Client: The target is phosphoribosyl-AMP cyclohydrolase, with this sequence: MDTATETPVAFQLKYDAAGLIPAICQDNATGDILMLGYMNSEAFARTLDSGTVWFFSRSRQELWNKGSTSGNYLYVVELVADCDRDALLVKVNPAGPTCHKGVRSCFHNPLHR

The starting minibinder is: QKNKERKEIYEELTKGGNLILRFRYYDKEEGIWKAKPFGESFSPEELEKILLKKLKEIKKNPNFTKLRALVFDKKTNTIYRFRLDKDGELELIQ

Predicted structure:
């Protein structure tokens, strides 16, 4: 991302009709994709404020702080919107395995071999 | 010209209400980017002071480089990014 230009960089995120934006969490050190979740505006605000990733659970209709039970927080380093501003790449320093059963990434089930 | 543009930017930032601040830097010793959260509500007069103070505090560690501040206006859902220029003054990043 080139942020060195003199052009104003103020921008707004584009939430979908349900008030959500998808957020991909990427390991800041390795580049590995760790997980995808959804944020509403409050989850995004809490993510910035706490420095840990908050999602909005569509199934439970509630805010969810990733790592609050396990201690495996995703510590936010950088937030990047896509070109249409309707998706987020969240670069994180993970405190531990991101997914269940001690798995580093939730993307661990290949559909083919 | 930069001072005039910064004043206009700070005025724009405060129209939306409460602001959340985050500070990002590169740690040369560990070879990775890091961040420090700093969420607070601010008035326009306090925003420049806090951004400068926190970035200069981080700059005191010689291993921390490429300092950045993110300012999020919760009310307008608007995001701004700042850094220190060569003169130690705030500069909006594109």
């Amino acid at each position: 991302m080139d942020t060195a230009t003199e052009t104003p960089v103020a921008f707004q995120l584009k939430y979908d009709a349900a008030g959500l934006i998808p957020a991909i969490c990427q390991d800041n050190a390795t580049g590995d994709i760790l997980m995808l979740g959804y944020m509403n505006s409050e989850a995004f605000a809490r993510t910035l404020d706490s420095g840990t990733v908050w999602f909005f659970s569509r199934s439970r209709q509630e805010l969810w702080n990733k790592g609050s039970t396990s201690g495996n927080y995703l510590y936010v380093v950088e937030l990047v919107a896509d070109c249409d501003r309707d998706a987020l790449l969240v670069k994180v320093n993970p405190a531990g395995p991101t997914c269940h059963k001690g798995v580093r990434s939730c993307f661990h089930n290949p559909l083919h071999r | 010209q930069k001072n005039k543009e910064r004043k206009e930017i700070y005025e724009e930032l405060t129209k939306g209400g409460n602001l959340i601040l985050r500070f990002r830097y590169y740690d040369k010793e560990e070879g990775i980017w890091k961040a420090k959260p700093f969420g607070e509500s601010f008035s326009p007069e306090e925003l420049e002071k806090i951004l400068l103070k926190k970035l200069k505090e981080i700059k005191k560690n010689p291993n921390f480089t490429k300092l950045r501040a993110l300012v999020f206006d919760k009310k307008t859902n608007t995001i701004y990014r700042f850094r220190l220029d060569k003169d130690g003054e705030l500069e909006l990043i594109q």

Where do they meet?

Consultant: The binder's sheet covers a target helix carrying F44, A45 and L48, flanked by the V9 to L13 loop and the V76 to E78 strand. All structures and binding changes here are computed predictions, not observations.

Client: Take the binder swaps E5->L and N77->Q. E5 has no steady contact, and N77 hydrogen-bonds to the target's L13 backbone. Where does this variant stand?

Consultant: Ahead of the start in the predictions, so both swaps stay. Q77 only grazes the target's F11, Q12, Y15 and S41, while binder R81 gains packing on F11. That packing may help, but neither swap is isolated.

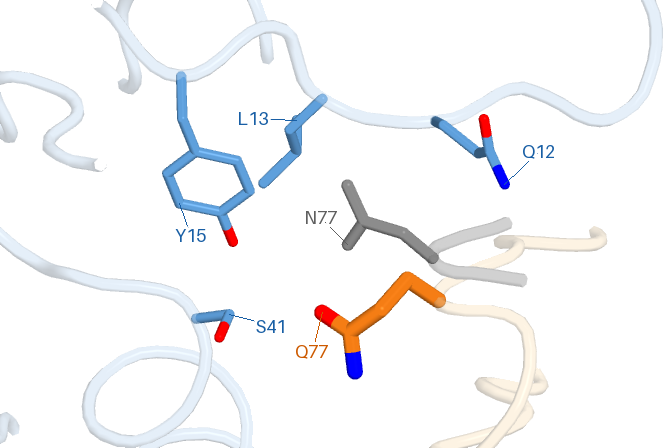
N77->Q near target Q12, L13, Y15 and S41, with the old side chain gray, the new one orange and target residues blue. Here and below, any dashes link polar atoms that lie close in one sampled model; the text goes by what most predictions agree on, which may be fewer bonds.

Client: What do A35->G and K86->D do to affinity? A35, on the second strand, packs against target V77; loop residue K86 has no lasting contact.

Consultant: Predicted affinity rises sharply, and both carry forward. G35 hardly meets the target, but binder R22 gains a hydrogen bond to the V77 backbone, P37 packs on target G51, and K74 forms a salt bridge with target E42. Losing the methyl may let the sheet settle closer, though D86 could contribute.

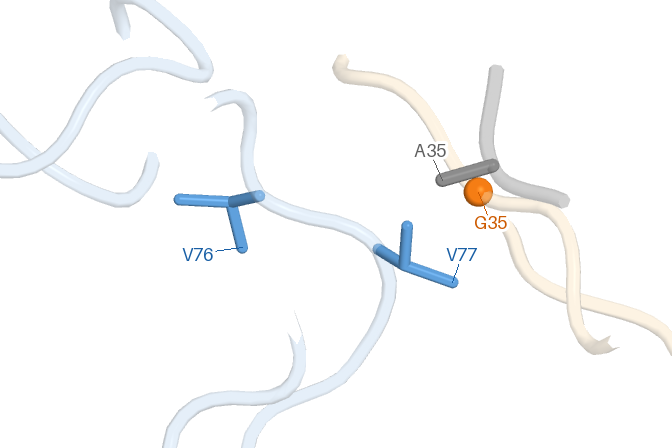
A35->G beside target V76 and V77.

Client: How do R24->Q and W33->H alter recognition? R24 forms a salt bridge with target E78, and W33's backbone bonds to target N28.

Consultant: Modelled recognition worsens greatly. Q24 packs on target E78 and bonds to the L79 backbone; H33 keeps the N28 bond and adds one to E78. These neutral contacts probably cannot replace the charge pair, and the E42 bridge goes too.

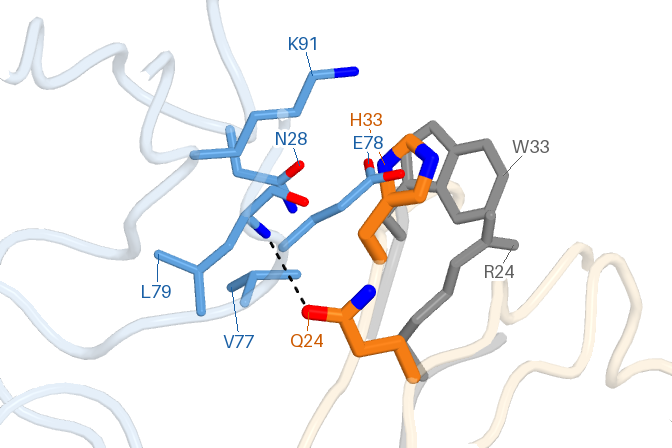
W33->H and R24->Q near target N28, V77, E78 and L79.

Client: And N18->D, I32->R and I93->V? N18 has no steady partner, while I32 brushes target N28 and I93 brushes target V9.

Consultant: They are predicted level with the best design so far, and are not kept. The new side chains remain just as peripheral, which probably explains it.

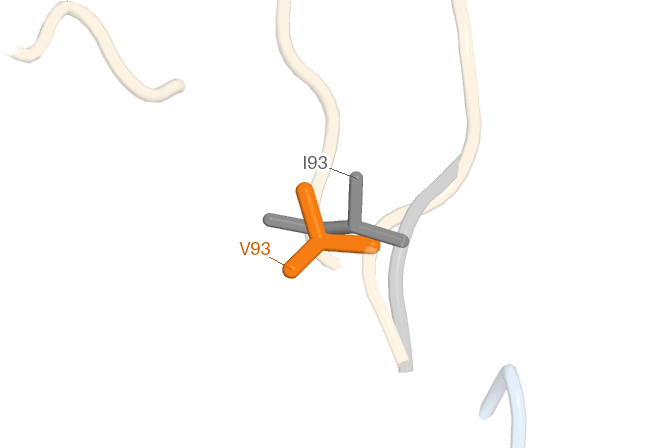
I93->V, with no target residue close enough to draw.

Client: What about I20->V with Q94->L? I20, on the first strand, packs on target A45, L48 and D49; terminal Q94 skims target T7 to V9.

Consultant: Predicted affinity falls steeply. L94 packs on target V9, but V20 loses A45, and the binder's contacts with G51, E42 and the V77 backbone disappear. Valine may be too short to fill this spot against the helix.

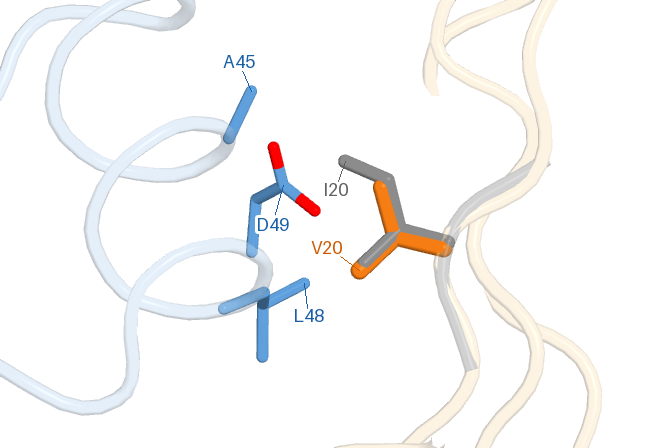
I20->V facing target A45, L48 and D49.

Client: Consider R22->F, P37->Y and R81->F. R22 packs on target L48, V76 and L79 and bonds to the V76 and V77 backbone. P37 rests on target G51, R81 on target F11.

Consultant: Modelled recognition is much worse, with no reliable bound arrangement. Large aromatics might crowd the interface, but there are no contacts to confirm it.

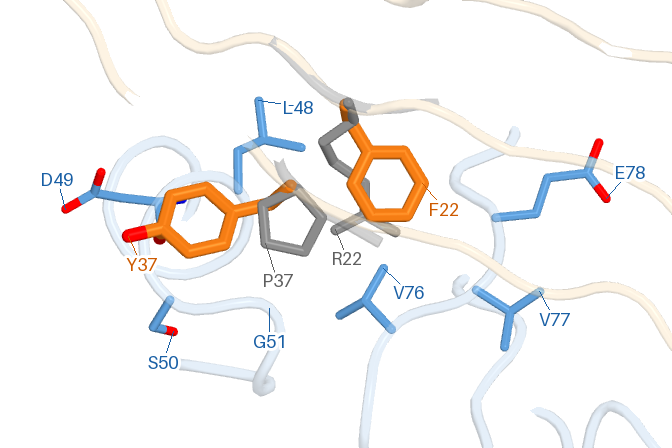
R22->F and P37->Y near target L48, G51, V76 and V77.

Client: Where do R22->K, K74->R and R81->K land? The old residues meet the target's L48 and strand, its E42 and A45, and its F11, respectively.

Consultant: Far behind in the predictions, with no dependable placement. Every charge is preserved, so side-chain shape presumably matters at one or more of these positions.

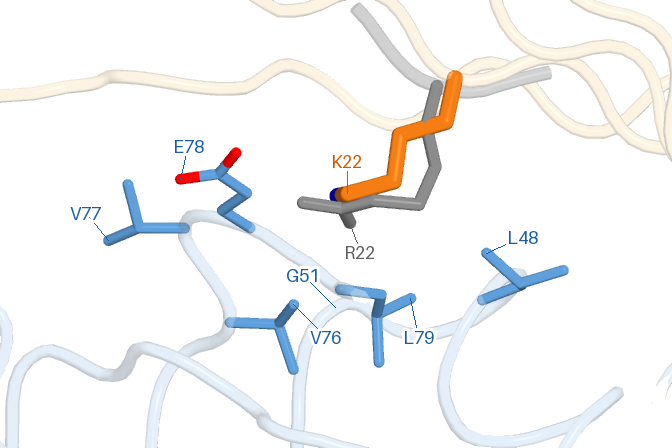
R22->K near target L48, V76, V77 and L79.

Client: Take I32->F, F72->Y and Q94->N. F72, on the third strand, packs on target F44, A45 and L48; the others make glancing contacts.

Consultant: Predicted affinity drops heavily. Y72 keeps those partners, F32 stays marginal and N94 packs on target T7, but the G51 contact and V77 backbone bond go. A hydroxyl may suit this nonpolar patch poorly, though the companion swaps cloud that.

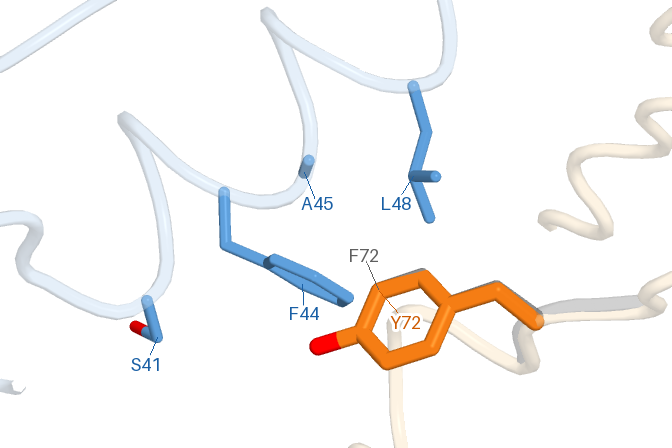
F72->Y against target S41, F44, A45 and L48.

Client: How about L5->M, L92->I and Q94->L? Both leucines currently pack on target V9, which Q94 skims.

Consultant: Recognition is predicted to deteriorate badly. I92 and L94 pack on V9, M5 lets go, and the G51 contact and V77 backbone bond vanish again. A small change here may shift the whole sheet.

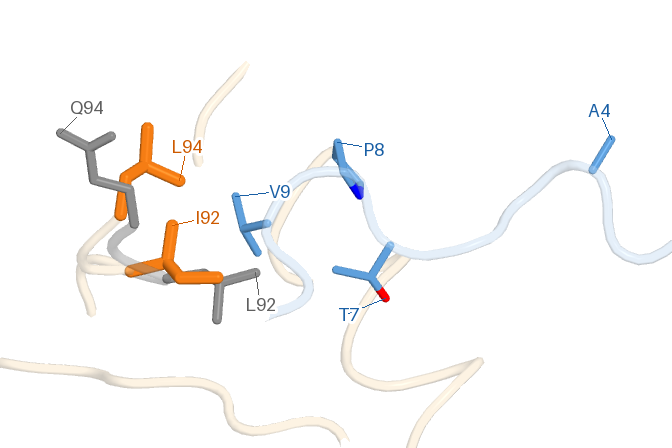
Q94->L and L92->I near target T7, P8 and V9.

Client: And R22->S with G35->P? R22 spans target L48 and the strand, which G35 scarcely touches.

Consultant: The prediction puts it far behind. P35 packs on target V76 and V77, but S22 hardly reaches L48, and binder W33 loses its N28 bond. Proline may distort the strand while serine leaves a gap.

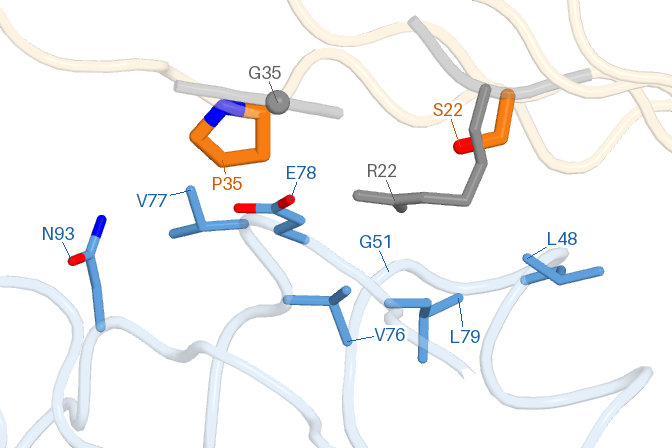
R22->S and G35->P near target L48, V76 and V77.

Client: What follows from R22->M, W33->Y and K34->L? R22 has those same contacts, W33 bonds to target N28, and K34 grazes target V77.

Consultant: Predicted affinity falls. M22 packs on target L48 and V76 without the backbone bonds, Y33 adds packing and a bond to target N93, and L34 stays marginal. Methionine may partly replace arginine's nonpolar stem, but the contacts don't single out a cause.

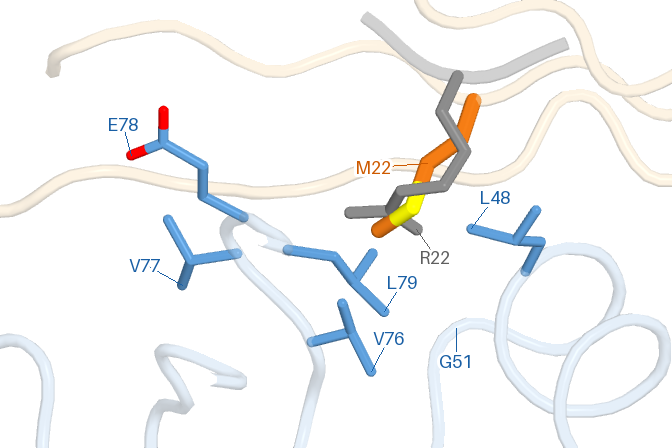
R22->M near target L48, V76 and V77.

Client: Consider R24->L and L70->S. R24 pairs with target E78, and L70 lightly touches target L48.

Consultant: Modelled recognition worsens severely, and the binder finds no convincing position. Removing both a charge pair and a nonpolar neighbour of L48 is a plausible cause.

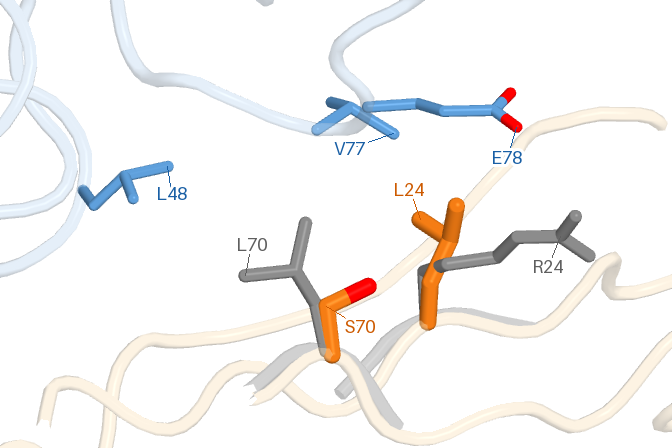
R24->L and L70->S, laid onto the earlier design's pose, near target L48, V77 and E78.

Client: Where do R24->N, L70->I and K74->Y stand? R24 and K74 bridge to target E78 and E42, and L70 brushes target L48.

Consultant: Far behind, as computed. N24 bonds to the target's V77 backbone, I70 loses touch, and Y74 hydrogen-bonds to E42 while packing on A45. Neutral bonds seem poor substitutes for the salt bridges.

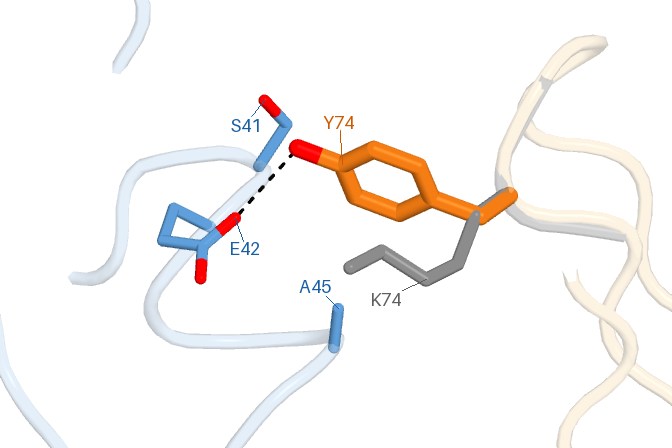
K74->Y near target S41, E42 and A45.

Client: What about R22->A, G35->V and Q77->N? R22 lies across target L48 and V76, G35 beside V77, and Q77 loosely near Q12.

Consultant: Expected affinity plunges, leaving no trustworthy complex. Alanine may leave a hollow, while branched valine could hold the sheet off the target.

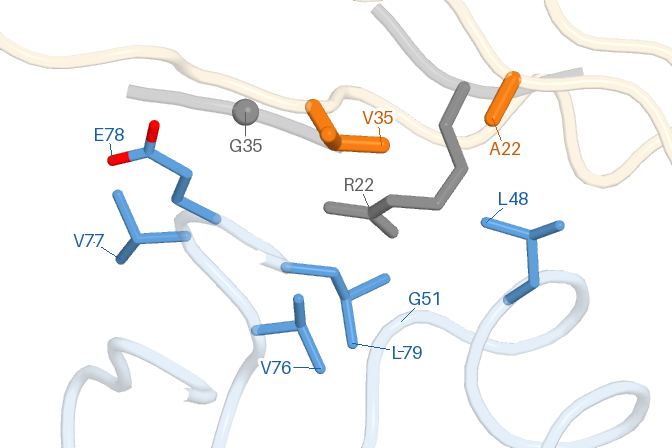
R22->A and G35->V near target L48, V76 and V77.

Client: And R22->G, R24->Y and G35->M? The arginines engage the target's strand from V76 to L79, and G35 just skirts it.

Consultant: Predicted recognition is much poorer. M35 packs on target L48 and V76 and pairs with the V77 backbone, but G22 and Y24 hardly engage, and binder F72 loses L48. The new contacts apparently cannot offset those lost, including the E78 bridge.

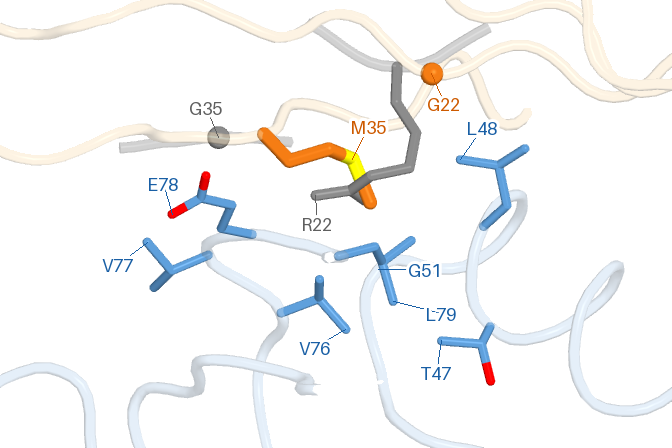
R22->G and G35->M near target L48, V76 and V77.

Client: Take R22->Q, K74->R and Y80->D. R22 contacts target L48 and the strand, K74 pairs with target E42, and Y80 packs on target A10.

Consultant: This is modelled far behind, with no credible docking. Aspartate offers little nonpolar surface for A10 and suits strands poorly, but any of these swaps could be responsible.

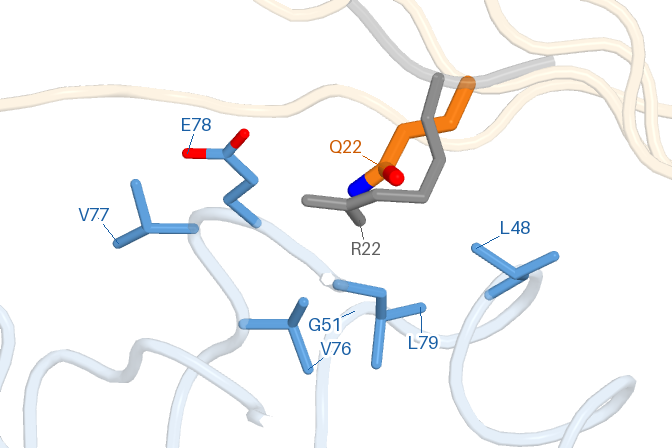
R22->Q near target L48, V76 and V77.

Client: How does affinity respond to K7->E, R22->H and F64->Y? R22 has its packing and backbone bonds; neither K7 nor F64 steadily touches the target.

Consultant: Predicted affinity rises, making this the best design so far, with all three kept. H22 packs on target L48 without the backbone bonds, so those are not essential. Binder I32, P37 and L70 gain packing on target A29, S50 and L48, respectively. The compact ring may allow a snugger fit, although E7 and Y64 could act indirectly.

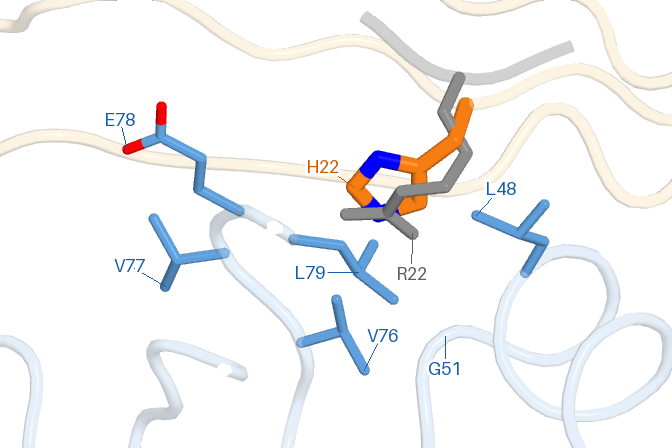
R22->H near target L48, G51, V76 and V77.

Client: What about K34->V, G35->E and K74->Y? K34 and G35 graze target V77, while K74 meets target E42 and A45.

Consultant: Modelled recognition worsens drastically, and no bound position is reliable. Glutamate adds bulk and negative charge near target E78, and tyrosine removes the charge facing E42; either could hurt.

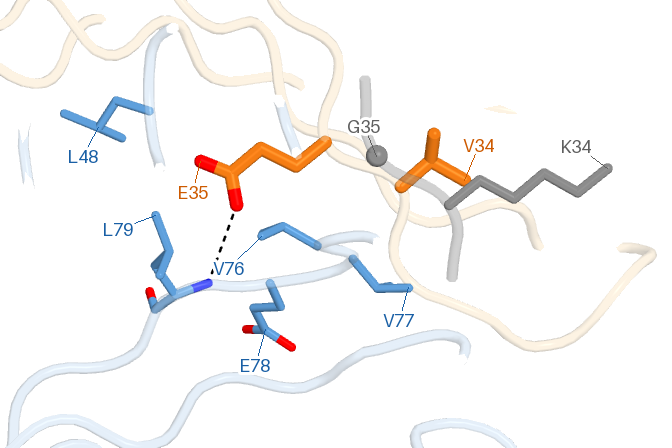
G35->E and K34->V near target V76, V77 and E78.

Client: And I32->R with L47->P? I32 now packs on target N28 and A29; binder L47 sits in the second helix without steady target contact.

Consultant: It is predicted behind the best design so far. R32 gives up that packing and only brushes target N93. Arginine was tolerated earlier, when position 32 contributed little, so the loss may reflect either the newer packing or proline disrupting the helix.

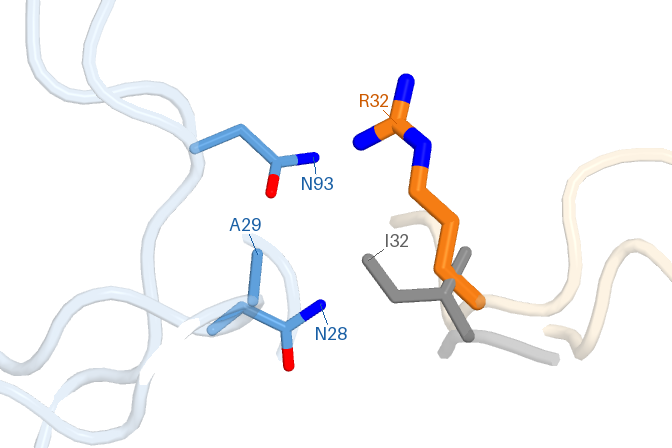
I32->R near target N28, A29 and N93.

Client: Which design is best overall?

Consultant: The one carrying E5->L, K7->E, R22->H, A35->G, F64->Y, N77->Q and K86->D, predicted to bind far better than the start: QKNKLREEIYEELTKGGNLILHFRYYDKEEGIWKGKPFGESFSPEELEKILLKKLKEIKKNPNYTKLRALVFDKKTQTIYRFRLDDDGELELIQ

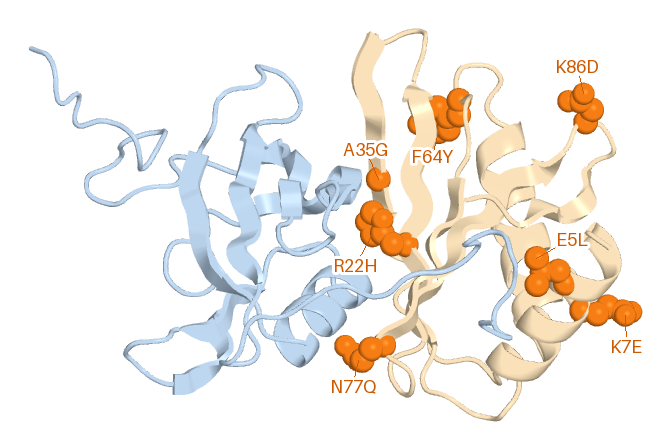
The final complex, with the target pale blue, the binder pale orange and changed side chains as orange spheres.

Client: So what does this target want?

Consultant: The predictions favor nonpolar cover for its helix around F44, A45 and L48, supplied by binder I20, L70, F72 and I79, with H22 against L48. They favor positive partners for its acids: R24 for E78 and K74 for E42. Along its V9 to L13 loop, they retain backbone bonds from binder T76 and I79, a hydrogen bond from T78, and packing from Y80, R81 and L92. Across the site, they favor glycine at binder position 35, with I32 and P37 packing nearby and W33's backbone bonding to target N28.

They discourage neutralizing 24 or 74, enlarging 35, shortening 20 or adding a hydroxyl at 72. At 22, only histidine appears in an improved variant as a replacement for arginine. Because the swaps come in groups, each single-position preference remains an inference.